The site on this bacterial phosphoesterase mixes nonpolar side chains with acidic and basic ones, spread over helix, strand and loop. An antibody Fv has to displace water from that uneven surface without leaving polar groups buried and unpaired.

Target sequence: MKILIIGDSHNNLSNLRHVMGFAKKNKAGAIIHTGDWGNFDNVKSVSDYGIPLYSCLGNADIDPNFKFEEFVKIEIDGVKIGIIHNIKKLKENREKFDIVFCGHTHKQNQEKNVINPGALENGINFAIYDTKTNQVEFMHE

Starting Fv: VH: QITLKESGPTLVKPTQTLTLTCTVSGFSETSHGVNWIRQPPGKALEWLGVITGGRILLYNAAFMSRLTITKDNSKNQVVLTMNNMDPVDTATYYCARAGDDPIPWLMDYWGQGTLVTVSS VL: DIQMTQSPSSLSASVGDRVTITCKASQDIIKFLAWYQQKPGKAPKLLIYDASTRFTGVPDRFSGSGYGTDFTFTISSLQPEDIATYFCQQGFLQSWTFGQGTKLEIK

Predicted starting complex, target first:
């Protein structure tokens, strides 16, 4: 399964729609958003694409309608996935997960099993994770 | 014909671990998942979690610390394990077929249910 | 969690009557709502999903509508076999919840 990894969109619906078009074209099986949506209406707009959406709560997600957990644990194709906006707040050992997706710094980065897709706020920055190959591809522009 | 059947009925003592097995037939476990839901006496249904052919495993946050859902594809079985049972966990437990991606929240075919009683 | 509030909690009607049940979400859930029928001593059955789509084999007298927070379930002409408790369920995002149910009885 291919998973689109995005975050730090900060109310940039145009960039969200752009990457969702990419997800549909490339038949992504899930969307992971690492928090900092900025506006709950953006969550509704992304959900309308009909692709399963998983998200954690970011520090800018202050609207009461944001019902996301700060740390989310899911398993897809047997891959144990952690999702947390600020990796410095992770209380569990990261080695308990096959991969952890985070945001906050707005920088595309991989450190061991921790992946940051970068930010959608001011550019088209994201990652694609393939559960079959355990490969992460960083995308920009 | 799509069928799901929960093991039991089951009596457990407080603090013990509950194990329930859902045996499925009439659909591919690689194409459809299985939800676990419970209904305490006289109360609303509560969703516990879902597993979809090993692709997606999601738990209700309220139960996540004590809940494990696993799948045995060779036996057409989905297993619910729930630790540290308490009398308030007394309920009828159901397994139900999850809808296709992207609607795993939809519970289109249900098992008959199994009573789990937690008492000393 | 997103709370689902059904109204009324119980309802008595005659065969042939039009029956309406409402379900209100504590936040916008778009169209991610299902309706279930549960007869006494039996498992729930799916009737309606995506707010208004009838599940396979469900009679035309059952219908649903709504978007956002306010949803309606309707039985156009009540039949004796429709005695049941009816539940709504939201399926928005990652936390799925059910309404408390509406018990429907025949006069």
């Amino acid at each position: 399964m291919k998973i689109l990894i995005i975050g730090d969109s900060h109310n940039n619906l145009s960039n969200l729609r752009h990457v969702m078009g990419f997800a549909k074209k490339n038949k992504a099986g899930a969307i992971i958003h690492t928090g900092d949506w900025g506006n709950f209406d953006n969550v509704k707009s992304v959900s309308d694409y009909g692709i399963p959406l998983y998200s954690c709560l970011g520090n800018a997600d202050i609207d009461p309608n944001f019902k996301f957990e700060e740390f989310v644990k899911i398993e897809i194709d047997g891959v144990k996935i952690g999702i947390i906006h600020n990796i410095k707040k992770l209380k569990e050992n990261r080695e308990k997960f096959d991969i952890v997706f985070c945001g906050h710094t707005h920088k595309q980065n991989q450190e061991k099993n921790v992946i940051n897709p970068g930010a959608l706020e001011n550019g088209i920055n994201f990652a694609i994770y393939d559960t079959k190959t355990n490969q992460v591809e960083f995308m920009h522009e | 014909q799509i069928t799901l059947k929960e093991s039991g009925p089951t009596l457990v003592k407080p603090t013990q671990t509950l194990t329930l097995t859902c045996t499925v037939s009439g659909f591919s476990e690689t194409s459809h998942g299985v939800n676990w839901i419970r209904q305490p006496p006289g109360k609303a249904l509560e969703w516990l979690g879902v597993i979809t052919g090993g692709r997606i495993l999601l738990y209700n946050a309220a139960f996540m610390s004590r809940l494990t859902i696993t799948k045995d594809n060779s036996k057409n079985q989905v297993v619910l394990t729930m630790n540290n049972m308490d009398p308030v966990d007394t309920a009828t437990y159901y397994c139900a077929r999850a809808g296709d991606d992207p609607i795993p929240w939809l519970m289109d075919y249900w098992g008959q249910g199994t009573l789990v009683t937690v008492s000393s | 969690d997103i709370q689902m509030t059904q109204s009324p909690s119980s309802l008595s009607a005659s065969v042939g009557d039009r029956v309406t049940i409402t379900c209100k979400a504590s936040q916008d859930i778009i169209k991610f709502l299902a309706w279930y029928q549960q007869k006494p001593g039996k498992a729930p059955k799916l009737l309606i999903y995506d707010a208004s789509t009838r599940f396979t084999g469900v009679p035309d007298r059952f219908s649903g509508s709504g978007y956002g927070t306010d949803f309606t379930f309707t039985i156009s002409s009540l039949q004796p076999e429709d005695i049941a408790t009816y539940f709504c369920q939201q399926g928005f995002l990652q936390s799925w919840t059910f309404g408390q149910g509406t018990k429907l009885e025949i006069k």

The structures here are computed, so every effect on binding is a prediction rather than a measurement. Heavy- and light-chain residues carry H: and L:, target residues have no prefix, and numbering is sequential along each chain. Each variant is built on and compared with the baseline, meaning the best design so far.

## Variant 1: H:R55N

This substitution puts a short, neutral amide in place of H:Arg55 in CDR-H2. The starting Fv cannot be placed reliably on the target, so the arginine's contacts are unknown. For this variant, predicted binding deteriorates, and the arginine stays. The new complex is also uncertain, leaving no structural explanation.

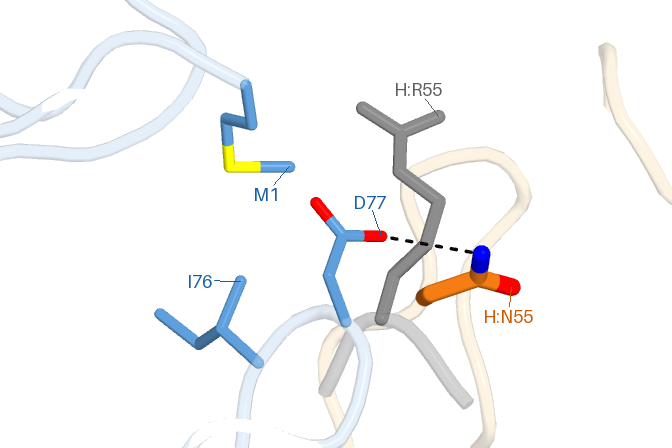
H:R55N is shown with target Met1, Ile76 and Asp77, with the old side chain in gray, the new one in orange and target residues in blue. Throughout, dashed lines are the polar contacts of just the one model drawn; the text goes by what most predictions agree on, which may be fewer bonds.

## Variant 2: H:G54R

The neighboring H:Gly54, also without assignable contacts, becomes arginine. The outcome is a large predicted gain in binding, and this variant becomes the baseline. The Fv now adopts a defined pose, with H:Arg54 against Met1. Its long side chain may supply packing that glycine cannot, and replacing glycine may also restrain the loop.

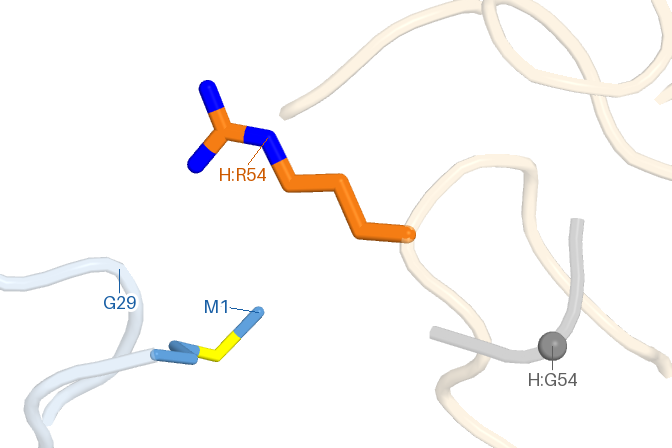
H:G54R is shown with target Met1 and Gly29, with the old binder laid onto the new pose.

## Variant 3: H:I56F

H:Ile56, which nestles against Met1, Tyr54 and Ile76, becomes phenylalanine. Modeled affinity appears far lower than the baseline's, so isoleucine is kept. The variant has no dependable pose. Both residues are hydrophobic, which suggests a problem of shape: a broad, rigid ring may not fit where the compact branched chain does.

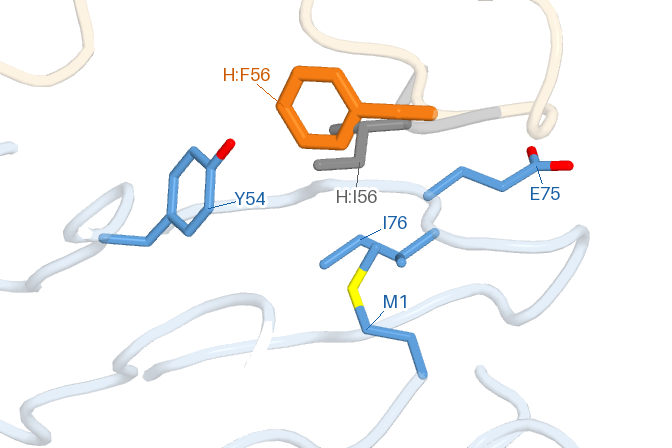
H:I56F is shown with target Met1, Tyr54, Glu75 and Ile76.

## Variant 4: H:I103R

H:Ile103 in CDR-H3, which makes no consistent target contact, becomes arginine. Set against the baseline, the variant is superior in predicted binding, and it is carried forward with H:G54R still in place.

The arginine finds no lasting partner on the target either. Elsewhere, L:Ile30 gains contact with Phe40 and L:Gln94 hydrogen-bonds to Glu69, while H:Pro102 leaves Pro52. The benefit may be indirect, through a shift in how the Fv sits, but the contacts do not reveal its cause.

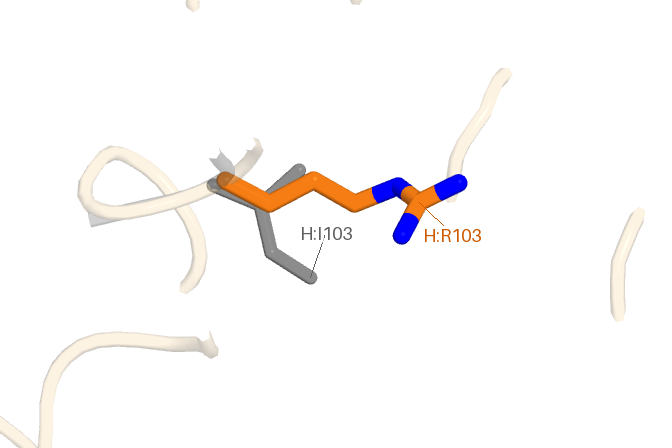
H:I103R is shown with no target residue near enough to be drawn.

## Variant 5: H:L57Y

Tyrosine replaces H:Leu57, which lies against the strand residue Glu75 and shares a backbone hydrogen bond with it. Binding is predicted to deteriorate sharply, so leucine remains. No reliable pose emerges. Possibly the bulky ring interferes with the close approach that backbone pairing requires.

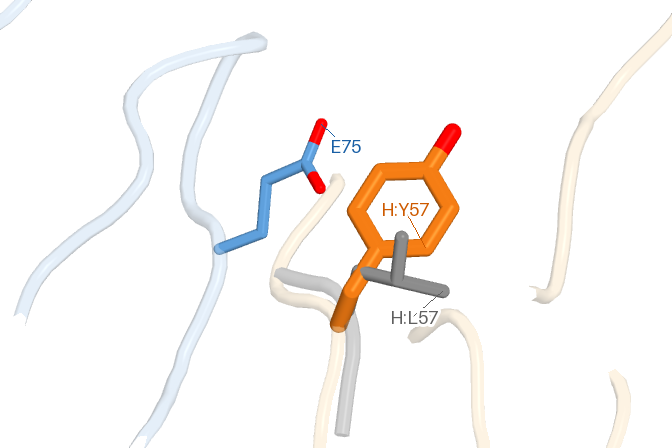
H:L57Y is shown beside target Glu75.

## Variant 6: L:F92V

L:Phe92 in CDR-L3, which touches Phe40, Val43 and Phe68, becomes valine. The outcome is a large loss of predicted binding, and the baseline stands. The Fv can no longer be positioned with confidence. Valine is probably too short to span this nonpolar patch, and it has no ring to pack with the target's phenylalanines.

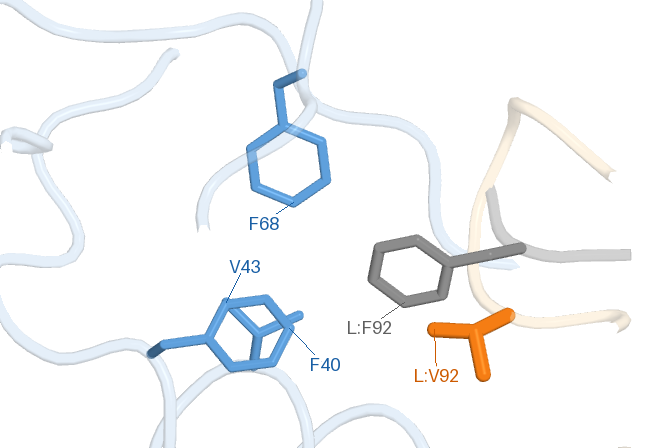
L:F92V is shown with target Phe40, Val43 and Phe68.

## Variant 7: L:Q27L

Leucine replaces L:Gln27 in CDR-L1, which hydrogen-bonds to the backbone of Asn65 and Lys67 and rests against Lys67. Computed affinity seems much lower than the baseline's, so glutamine is retained.

Leucine still touches Lys67, but its side chain cannot hydrogen-bond. Also lost are the bond from the L:Ser26 backbone to Lys67, the H:Arg55 salt bridge to Asp77 and the L:Phe92 contact with Val43. The amide likely helps hold the Fv in register with this target loop.

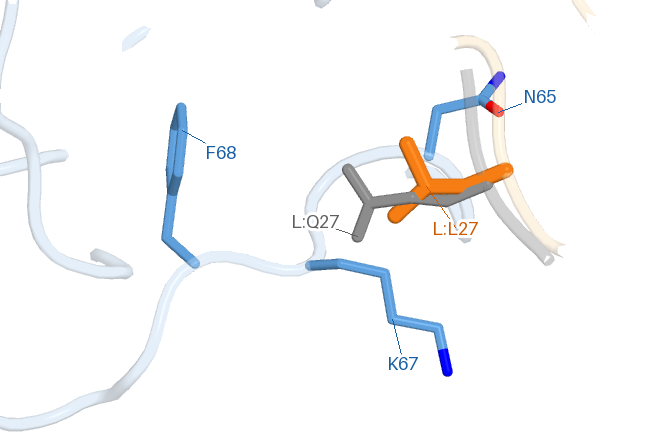
L:Q27L is shown with target Asn65, Lys67 and Phe68.

## Variant 8: H:L57F

H:Leu57, the packing and backbone partner of Glu75, becomes phenylalanine. Against the baseline, predicted binding is far inferior, and the substitution is dropped.

The Glu75 contacts survive, but H:Arg55 stops packing against Asp77, L:Ile30 leaves Phe40, and L:Gln94 loses its bond to Glu69. Accommodating a ring here may tilt the Fv enough to loosen distant parts of the interface.

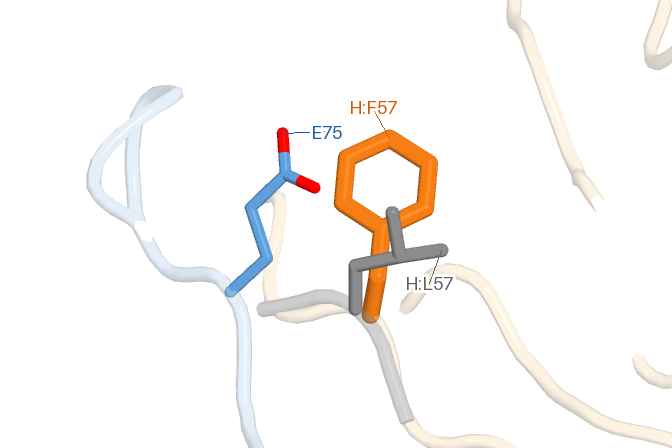
H:L57F is shown beside target Glu75.

## Variant 9: L:I30D

Aspartate replaces L:Ile30, which covers the helix residues Phe40, Val43 and Lys44. For this variant, modeled binding deteriorates severely, so isoleucine stays.

The carboxylate ends up near Asp48, probably trading hydrophobic packing for charge repulsion. H:Arg55 also loses its packing and salt bridge with Asp77, and H:Leu58 leaves Ile74. New contacts, H:Ala61 with Glu69 and L:Asp28 with Lys44, apparently do not compensate.

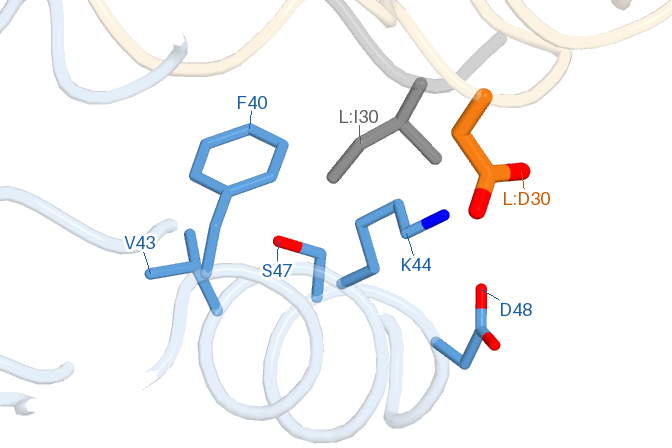
L:I30D is shown with target Phe40, Val43, Lys44, Ser47 and Asp48.

## Variant 10: H:P102M

H:Pro102 in CDR-H3, which touches the loop residue Gly50, becomes methionine. The outcome is no real change in predicted binding, and the baseline keeps proline. Methionine touches Gly50 as well, suggesting that this contact does not depend on proline's rigid ring.

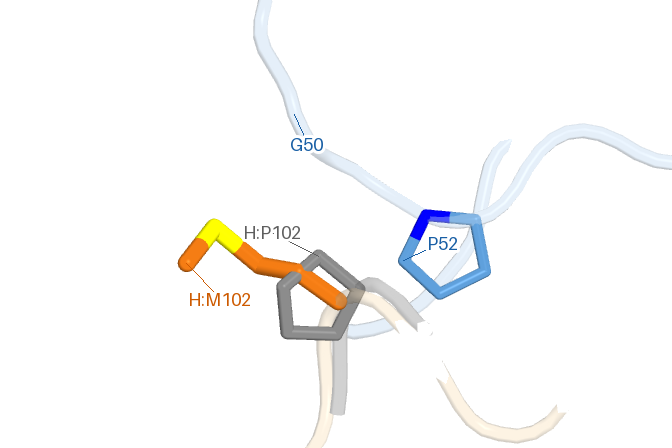
H:P102M is shown with target Gly50 and Pro52.

## Variant 11: L:D28E

Glutamate replaces L:Asp28, which contacts Phe40 and Asn65 and forms a salt bridge with Lys44. Predicted affinity appears about the same as the baseline's, so aspartate remains.

Glutamate preserves those interactions, adds packing against Lys44 and bonds to Asn65 through its own backbone. Either acid seems adequate, with the added contacts perhaps offset by the cost of ordering a longer side chain.

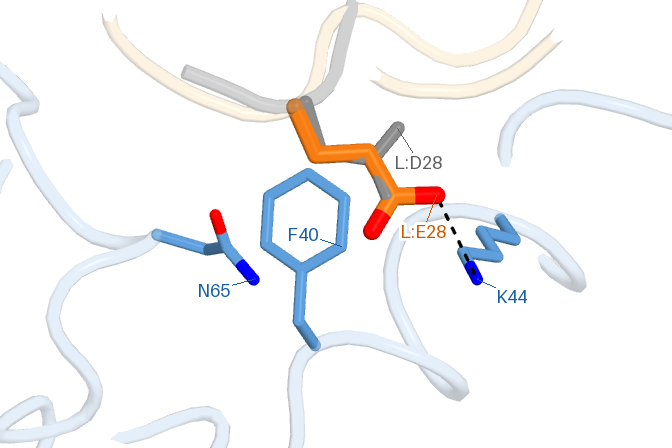
L:D28E is shown with target Phe40, Lys44 and Asn65.

## Variant 12: H:L57M

H:Leu57, alongside Glu75, becomes the unbranched methionine. Compared with the baseline, the variant is inferior in computed binding and is set aside.

Both the packing and the backbone bond with Glu75 persist, so contacts alone do not explain the loss. Flexible methionine may fit more easily than the aromatics, which fare worse, while holding the local geometry less firmly than leucine.

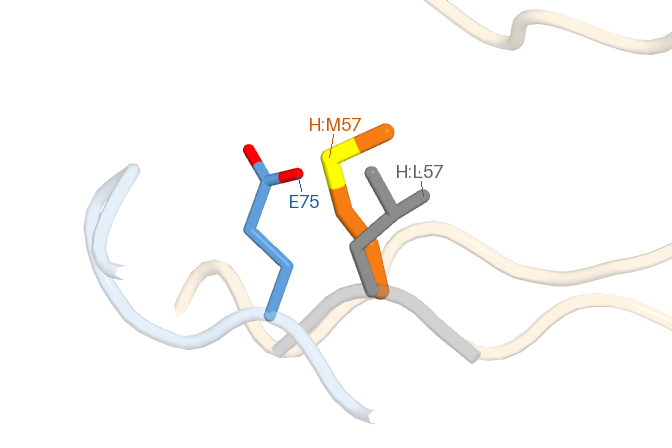
H:L57M is shown beside target Glu75.

## Variant 13: L:I30T

L:Ile30, seated on Phe40, Val43 and Lys44, becomes threonine, which is also beta-branched but smaller and polar. Binding is expected to deteriorate greatly, and the baseline is unchanged.

Threonine reaches only Lys44. L:Asp28 shifts its packing from Phe40 to Lys44 and L:Leu93 picks up Val43, while H:Leu58 loses Ile74 and L:Ser26 loses its bond to Lys67. Since a neutral residue also does badly here, lost nonpolar coverage probably matters even without aspartate's repulsion.

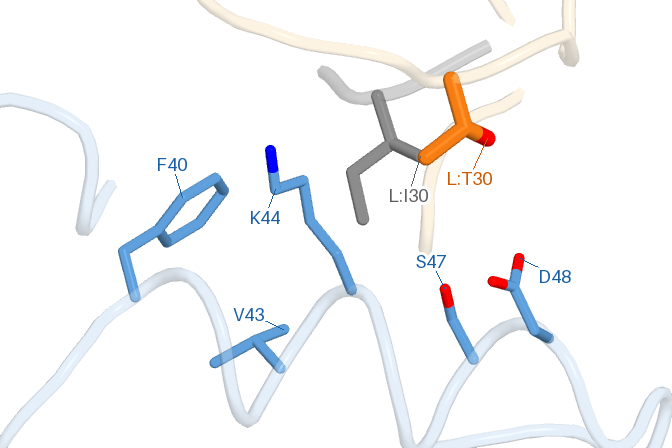
L:I30T is shown with target Phe40, Val43, Lys44, Ser47 and Asp48.

## Variant 14: H:R55L

Leucine replaces H:Arg55, which in the baseline engages Asp77 through packing, a salt bridge and a backbone-to-backbone hydrogen bond. The predicted outcome is essentially unchanged binding, so arginine is kept.

Only the backbone bond remains, suggesting that the salt bridge is dispensable. That does not mean any residue will do: asparagine fares worse than arginine, although in the starting background.

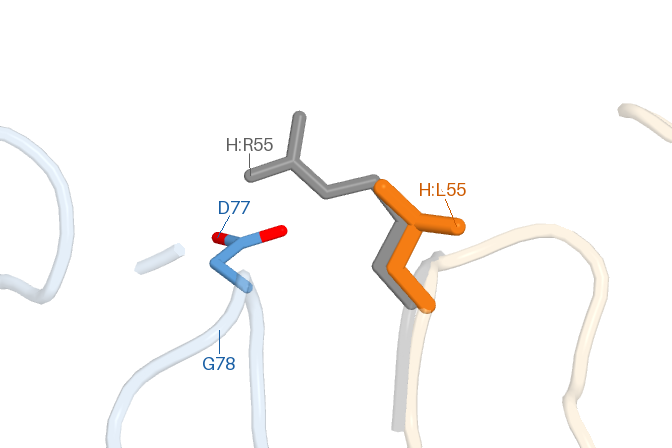
H:R55L is shown with target Asp77 and Gly78.

## Variant 15: L:Q94M

Methionine replaces L:Gln94 in CDR-L3, which lies against Tyr54 and Val72 and hydrogen-bonds to Glu69 and the Ser55 backbone. Modeled affinity looks far lower than the baseline's, and glutamine stays.

Methionine keeps the packing but loses the hydrogen bonds. The H:Arg55 salt bridge to Asp77 also goes, as do the contacts of L:Ile30 with Phe40 and framework L:Tyr67 with Lys44. As with L:Gln27, the amide probably provides directional anchoring that nonpolar bulk cannot.

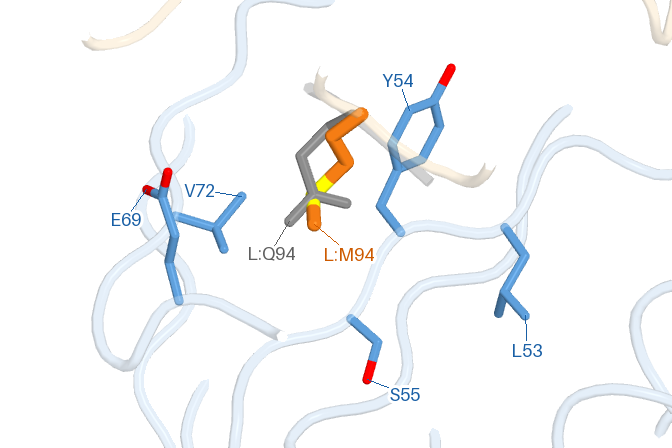
L:Q94M is shown with target Leu53, Tyr54, Ser55, Glu69 and Val72.

## Variant 16: H:R54D

H:Arg54, which rests on Met1, becomes aspartate. Set against the baseline, predicted binding is far inferior, so arginine is retained. As with glycine here, no trustworthy pose forms. Aspartate may be too short and polar to pack against Met1, and its charge may suit CDR-H2 poorly, given that the loop runs past Glu75 and Asp77.

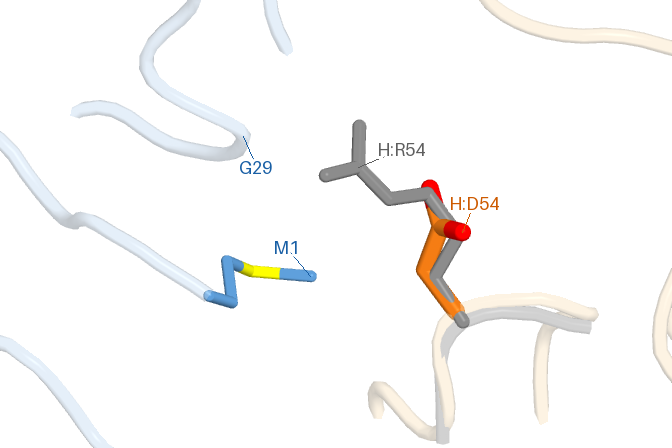
H:R54D is shown with target Met1 and Gly29.

## What the predictions favor

The best design overall is H:G54R/H:I103R. It is predicted to bind far better than the starting Fv, though its modeled interface carries only moderate confidence.

Final Fv: VH: QITLKESGPTLVKPTQTLTLTCTVSGFSETSHGVNWIRQPPGKALEWLGVITGRRILLYNAAFMSRLTITKDNSKNQVVLTMNNMDPVDTATYYCARAGDDPRPWLMDYWGQGTLVTVSS VL: DIQMTQSPSSLSASVGDRVTITCKASQDIIKFLAWYQQKPGKAPKLLIYDASTRFTGVPDRFSGSGYGTDFTFTISSLQPEDIATYFCQQGFLQSWTFGQGTKLEIK

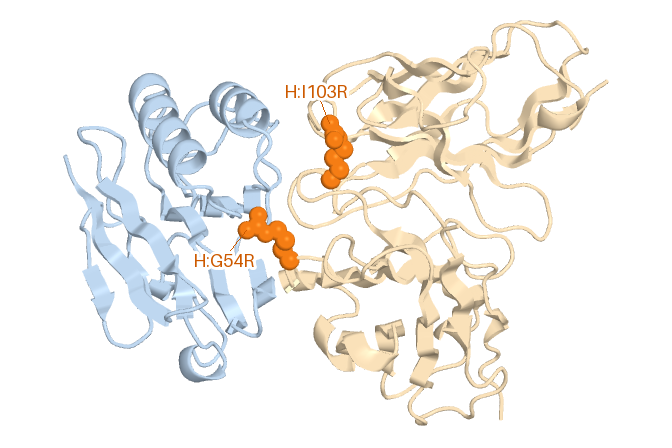
The whole final complex is shown with the target in pale blue, the binder in pale orange and the H:G54R/H:I103R side chains as orange spheres.

On the heavy chain, the predictions favor a CDR-H2 that pairs its backbone with Glu75 and Asp77. It does best with long H:Arg54 on Met1, compact H:Ile56 against Met1, Tyr54 and Ile76, and branched H:Leu57 beside Glu75. In CDR-H3, H:Arg103 is preferred to isoleucine despite making no steady contact.

On the light chain, they favor hydrophobic L:Ile30 and aromatic L:Phe92 over the patch around Phe40 and Val43, along with the hydrogen-bonding amides of L:Gln27 and L:Gln94. There is some latitude elsewhere, since L:D28E, H:R55L and H:P102M each leave predicted binding about the same.

The models argue against rings at H:56 or H:57, methionine at H:57, glycine or aspartate at H:54, and possibly asparagine at H:55. They also disfavor small polar residues at L:30, a short side chain at L:92, and nonpolar replacements for either interface glutamine.